The starting design was a 66-residue minibinder, with two strands and a helix set against an archaeal SecB, a subunit of the preprotein translocase.

Target sequence: MGIKNFELVSIEAKRFAHLGEKFPNIRVDHNSTVTMITPISDKEANFDFRFTSNFVGIGVIKIEGKILYECNAREVAEQWSKTGNLPNEIASEIHTVVMMNCIPESVFLARDLKLPSPIPLPTVQFGKKPPAKPGSGIEVA

Starting binder: NEYPKGFKLTQSATAKGSTVNFTSVYEYEDDDQLTEKEEEKAVRKFFSDMRDAIKKASDDADDDDN

Predicted starting complex, target first:
Amino acid sequence: MGIKNFELVSIEAKRFAHLGEKFPNIRVDHNSTVTMITPISDKEANFDFRFTSNFVGIGVIKIEGKILYECNAREVAEQWSKTGNLPNEIASEIHTVVMMNCIPESVFLARDLKLPSPIPLPTVQFGKKPPAKPGSGIEVA
Amino acid sequence: NEYPKGFKLTQSATAKGSTVNFTSVYEYEDDDQLTEKEEEKAVRKFFSDMRDAIKKASDDADDDDN
Repeated sequence: MGIKNFELVSIEAKRFAHLGEKFPNIRVDHNSTVTMITPISDKEANFDFRFTSNFVGIGVIKIEGKILYECNAREVAEQWSKTGNLPNEIASEIHTVVMMNCIPESVFLARDLKLPSPIPLPTVQFGKKPPAKPGSGIEVA
Repeated sequence: NEYPKGFKLTQSATAKGSTVNFTSVYEYEDDDQLTEKEEEKAVRKFFSDMRDAIKKASDDADDDDN
């Protein structure tokens, strides 16, 4: 049982904030939603998903895709259709895979749009950060 | 919490129906506060905490079904 394939289908990204605007406090709301489950066979189902990263007040990234998942496909699709819920293990695995793949993708998109990183890290680059201003606001902290 | 000094991160996750929300709130006091080792550690912790939060949120949703 498990993930057999993962595909991205569409990517949209927008920046609302002005270039050069500073954000001392950043909130990123990541959302992973299963939008459809389609049995492919008794043993495999396709999960359509929508991932969003909302950089509150700053920008938004939306990624849609598909996951091929090995499971009791009829039971899982029927449960989801009736209740909107997934068995614990499946929900945890599906949403984790979505986040694990889409959050790093969002790092690249955020860099392109000059949004803050959705992963709370300083910029990592092979060219190194210019040392001319290595944390110019740093006091002894 | 193993995140570097001067960097605050608050994370939470909720699950409802076929949706998981995972919220990160973080503050940067200064640029360039991480060594490569600290960064790798923070990345691993970020995803480990995310995985745990999603699992906990999924478990909490099942409690409502009992």

All structures and binding changes described here came from computer prediction, and none was measured in an experiment.

The binder's second strand ran alongside a target strand, with V20, F22, S24 and Y26 making backbone hydrogen bonds to target S32, H30, V28 and I26. Its helix laid F46, F47, M50 and I54 on a hydrophobic patch of target helix formed by M99, M100, I103 and P104. Side chains from both strands and the helix also gathered around a proline-rich target loop, P118 to P122. Each round was compared with the reference, meaning the best design up to that point.

Round 1 tried Y28L, and computed binding stayed about level. On the second strand, the tyrosine had rested against target I26 and L121 and hydrogen-bonded to the L121 backbone. Leucine only grazed target P24, while binder A42 picked up a contact with L121. The tyrosine's contacts appeared dispensable in this setting, but with nothing gained, Y28 stayed.

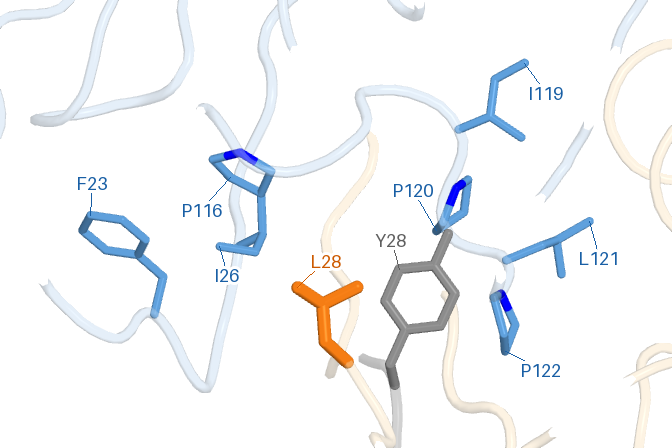
Y28L near target I26 and L121, with the old side chain in gray, the new one in orange and target residues in blue. Throughout, dashed lines are the polar contacts of just the one model drawn; only those that persist from model to model count as bonds in the text.

M50R, in round 2, brought a large predicted loss and was dropped. Methionine had reached from the binder helix to target M99 and M100. With arginine, the binder could not be placed reliably, so there were no new contacts to read. A likely cause was the cost of burying a charge in a hydrophobic patch.

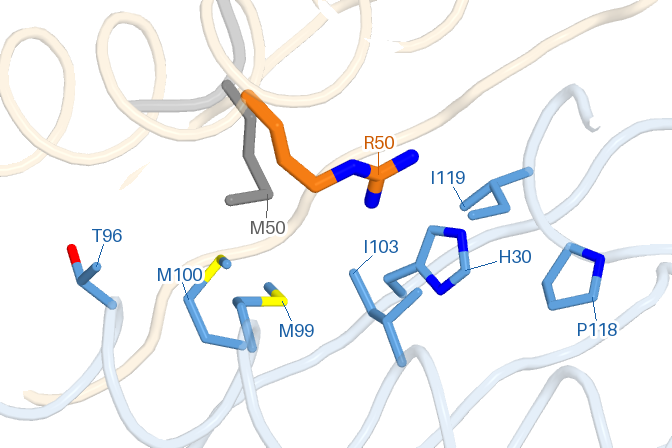
M50R among target T96, M99, M100 and I103.

In round 3, F7I improved the modelled interface and became the reference. Both side chains reached from the first strand to target P120. The new contacts lay elsewhere, between binder F22 and target I103 and between binder S58 and target S92. The smaller, strand-favoring isoleucine may have let the binder settle more closely.

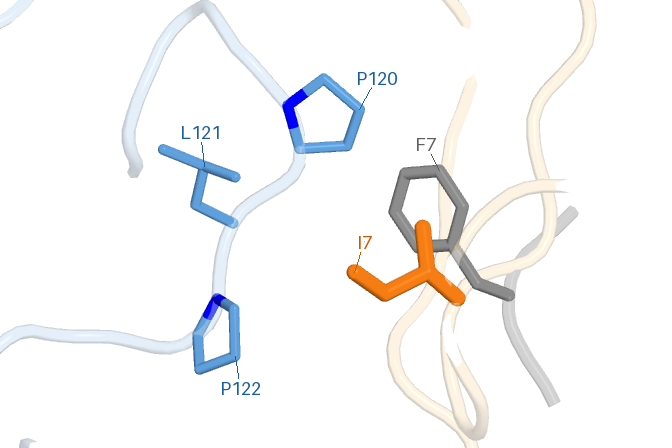
F7I beside target P120, L121 and P122.

Computed binding went down with L34F in round 4, so the leucine remained. Either residue at this loop position lay against target P122, and the variant even added a contact from binder Q33 to target K128. The contacts did not explain the loss, though the ring may have been an awkward fit for the loop.

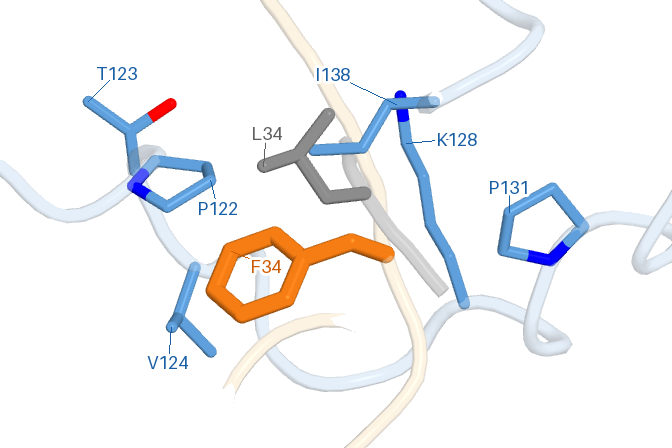
L34F with target P122, T123 and K128.

Round 5 introduced S58V, for a large predicted gain. Serine on the binder helix had touched target S92, whereas valine sat against N88 and A91 of the target helix. Replacing a small polar side chain with a branched hydrocarbon probably covered this surface better. Binder S18 lost its packing against target W80, evidently a tolerable price, and V58 was carried forward.

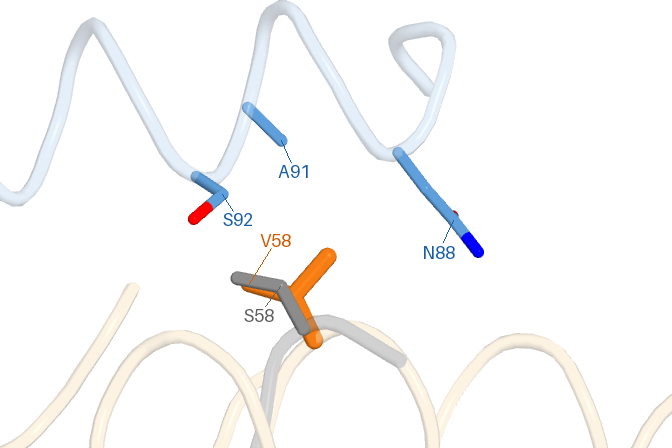
S58V facing target N88, A91 and S92.

V43I made no appreciable difference to computed binding in round 6 and was not kept. Both residues met target L121 from the binder helix, and the extra carbon found no new partner.

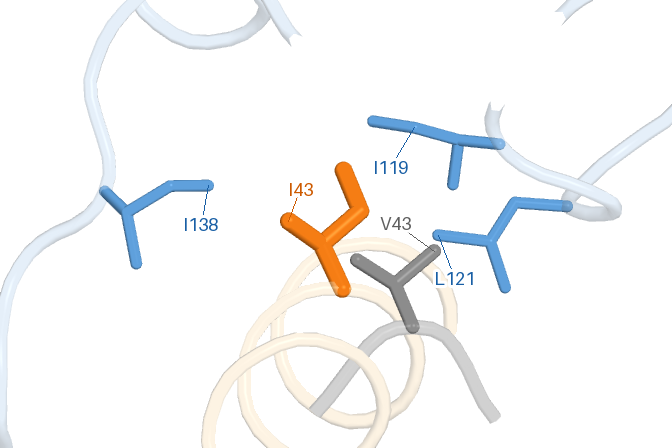
V43I next to target I119 and L121.

Round 7 combined V20I+F22N, and the modelled interface deteriorated. Both strand positions kept their backbone hydrogen bonds, and I20 leaned on target H95 as valine had. Asparagine, however, lost the ring's packing against target H30 and I103, while binder N21, V25 and M50 also gave up contacts. Removing the aromatic ring seemed the likelier cause, although neither mutation was tested alone. Both were discarded.

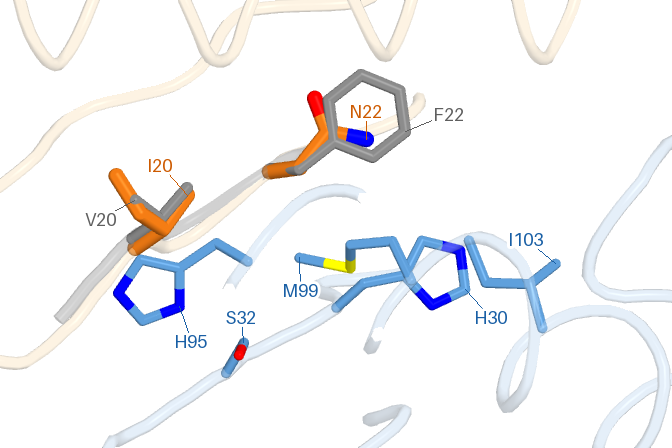
V20I+F22N with target H30, S32, H95 and I103.

With D32L in round 8, computed binding went up, giving a new reference. The loop aspartate had made no lasting contact with the target, and leucine only brushed target P122. Farther away, the backbone of binder S18 gained a hydrogen bond to target H95. A nonpolar residue may have suited the proline's surroundings better than a charge, but so light a touch was only a partial explanation.

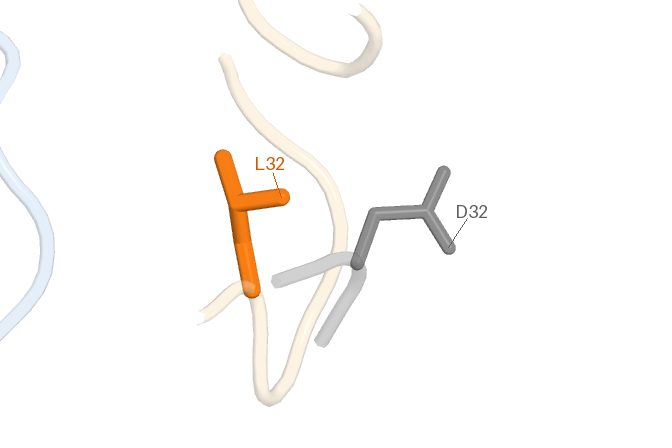
D32L on the binder, with no target residue near enough to be drawn.

Round 9, Q33E+R51P, gave a predicted loss and was set aside. Loop position 33 had no stable target partner in either form. At helix position 51, proline retained arginine's contact with target T96 and added M100, but binder F22 came off target I103 and binder M50 shifted from target M100 to I103. Proline cannot donate a backbone hydrogen bond and may have distorted the helix, though a cost from the new glutamate could not be excluded.

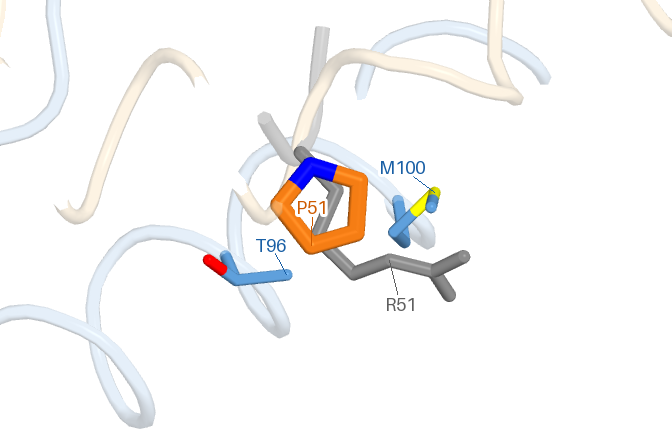
R51P opposite target T96 and M100.

The modelled interface deteriorated with I7N+L34F in round 10, and neither was retained. Isoleucine by now touched target P120 only lightly, and asparagine made no persistent contact at all. F34 still met target P122, but binder Y28 lost its hold on that proline, and the bond from binder S18 to target H95 disappeared. Since L34F had already fared poorly alone, the effect of I7N remained uncertain.

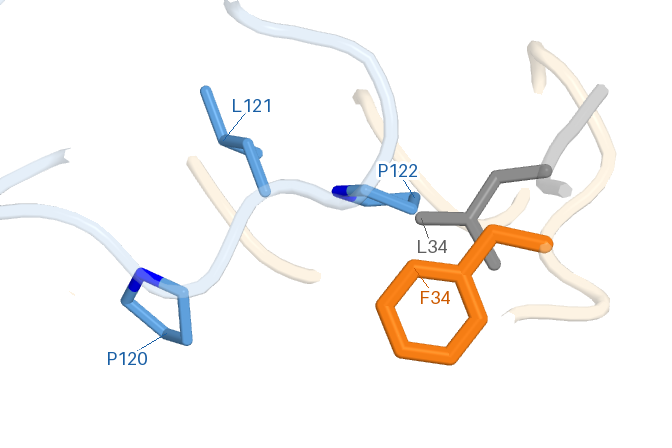
L34F alongside target P120, L121 and P122.

Round 11 paired L9I+Y26F and produced a predicted gain, so both joined the reference. Position 9, on the first strand, stayed on target P120. On the second strand, F26 gave up the tyrosine's hydrogen bond to the backbone of target S117, kept its other contacts and added target P118 and I119. Binder E39, A42 and V43 also gained contacts with that loop, while binder F46 left target I103. Closer nonpolar packing plausibly outweighed the lost bond, but the credit belonged to the pair.

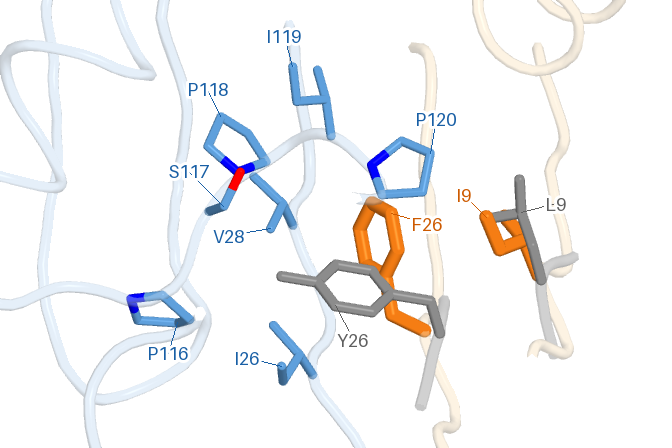
L9I+Y26F around target I26 and S117 to P120.

F26M+R51E left computed binding essentially unchanged in round 12, and the reference stood. Methionine reached the same target residues as phenylalanine, I26 and P118 to P120, suggesting that a flexible hydrophobic chain could stand in for the ring. On the helix, glutamate kept arginine's contact with target T96 but not with M100. Unless the two mutations offset each other, the positive charge at binder position 51 mattered little.

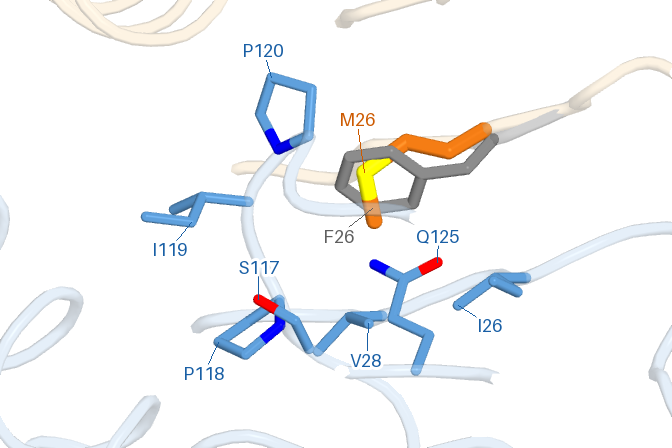
F26M against target I26, P118, I119 and P120.

In round 13, E39F yielded neither a predicted gain nor a loss and was left behind. The helix glutamate had lain against target L121 and hydrogen-bonded to T123. Phenylalanine exchanged those partners for target F126, and binder V43 lost touch with target I119. The trade appeared to be roughly even.

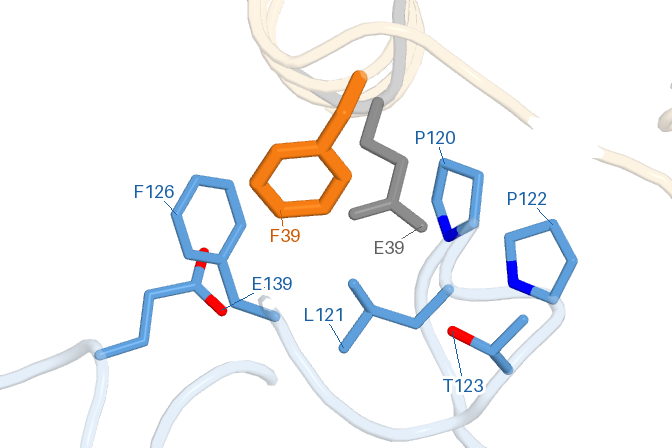
E39F with target L121, T123 and F126.

Round 14 tested E39Y, and the modelled interface held steady. Tyrosine preserved the contact with target L121 without the hydrogen bond to T123, which suggested that this bond contributed little. The reference kept its glutamate.

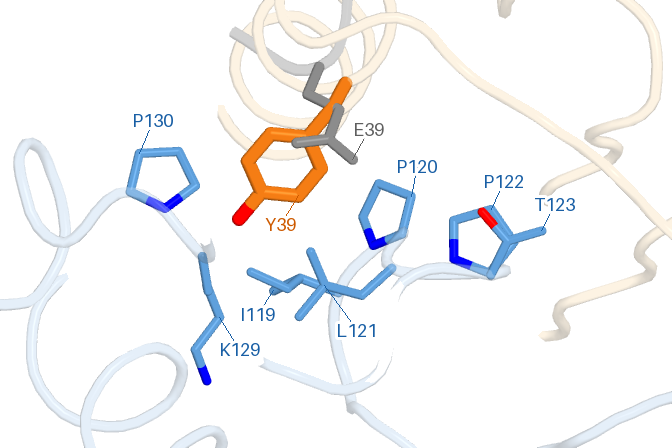
E39Y near target L121, P122 and T123.

Computed binding fell in round 15 with E27K+Y28Q, and the pair was rejected. On the second strand, E27 had rested on target N25, while Y28 now lay against target P122 and Q125 and hydrogen-bonded to the latter. Both replacements made only glancing contacts, and binder F26, A42 and V43 each lost a contact with the target loop. This end of the interface seemed to loosen. Given that Y28L had been tolerated, the cause could have been glutamine's polarity, the charge reversal at position 27, or both.

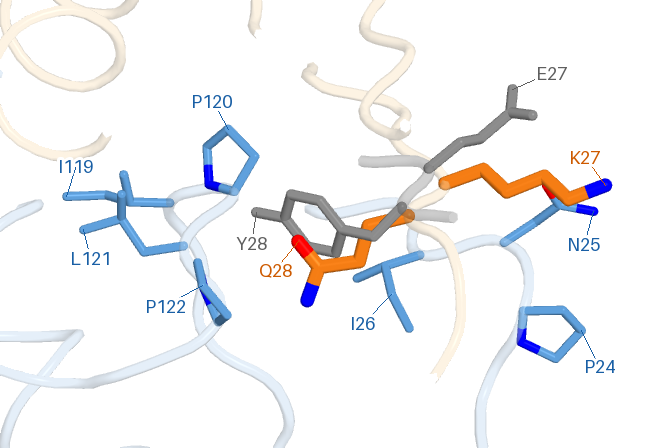
E27K+Y28Q beside target P24, N25 and P120 to P122.

D59H, in round 16, had no clear effect on computed binding and was not adopted. Aspartate and histidine alike only skimmed target N88, as might be expected of a helix position at the rim of the interface.

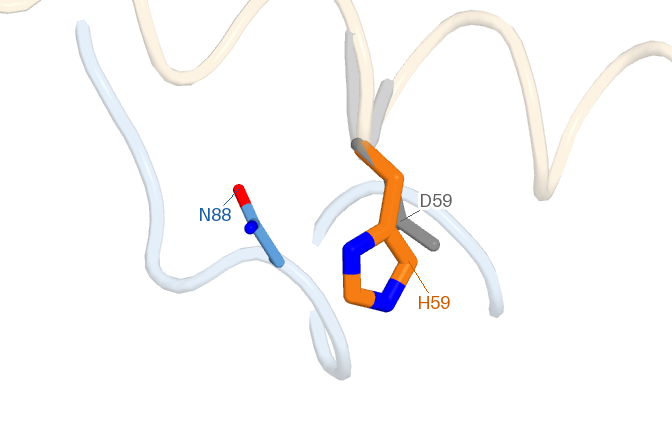
D59H next to target N88.

Round 17 tried V43Q, and the modelled interface was about as good as before, leaving valine in place. Valine had contacted target I119, P120 and L121. Glutamine lost L121 but kept the others and hydrogen-bonded to the P120 backbone, which may have paid for placing a polar group there.

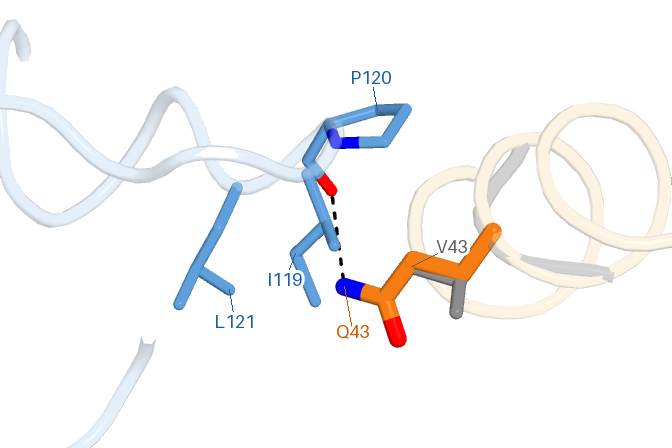
V43Q with target I119, P120 and L121.

The best design overall was the reference set in round 11. It carried F7I+L9I+Y26F+D32L+S58V, showed a large predicted gain over the start and had a confidently modelled interface.

Final binder: NEYPKGIKITQSATAKGSTVNFTSVFEYEDDLQLTEKEEEKAVRKFFSDMRDAIKKAVDDADDDDN

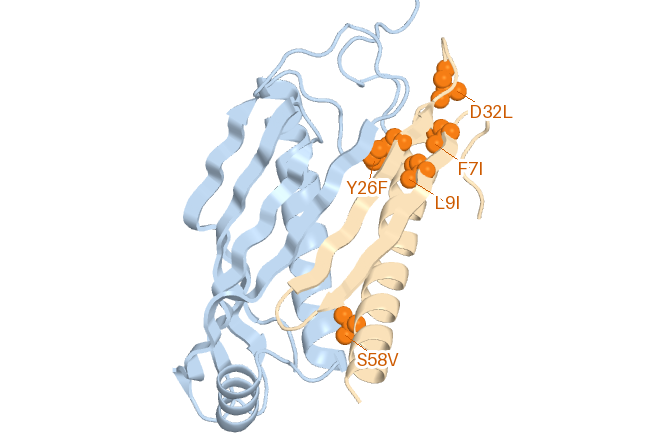
The final complex, with the target in pale blue, the binder in pale orange and side chains that differ from the start as orange spheres.

Against this target, the predictions favored a binder that paired its backbone with the target strand from I26 to V34 and covered the neighboring helix and loop with nonpolar side chains. On the target helix, that meant binder F22, F47, M50 and I54 around the methionine-rich patch, plus a compact hydrophobic residue at position 58, where valine gave the clearest predicted gain. Around the target's proline-rich loop, they favored isoleucine at binder position 7, leucine at 32 and 34, and I9 together with F26, where methionine also appeared acceptable.

Binder positions 39, 43 and 59 tolerated the substitutions tried without benefiting from them. The predictions argued most strongly against arginine at position 50, and also against phenylalanine at 34. With less certainty, because those mutations came in pairs, they disfavored proline within the helix and polar amides in place of the aromatic rings at 22 and 28.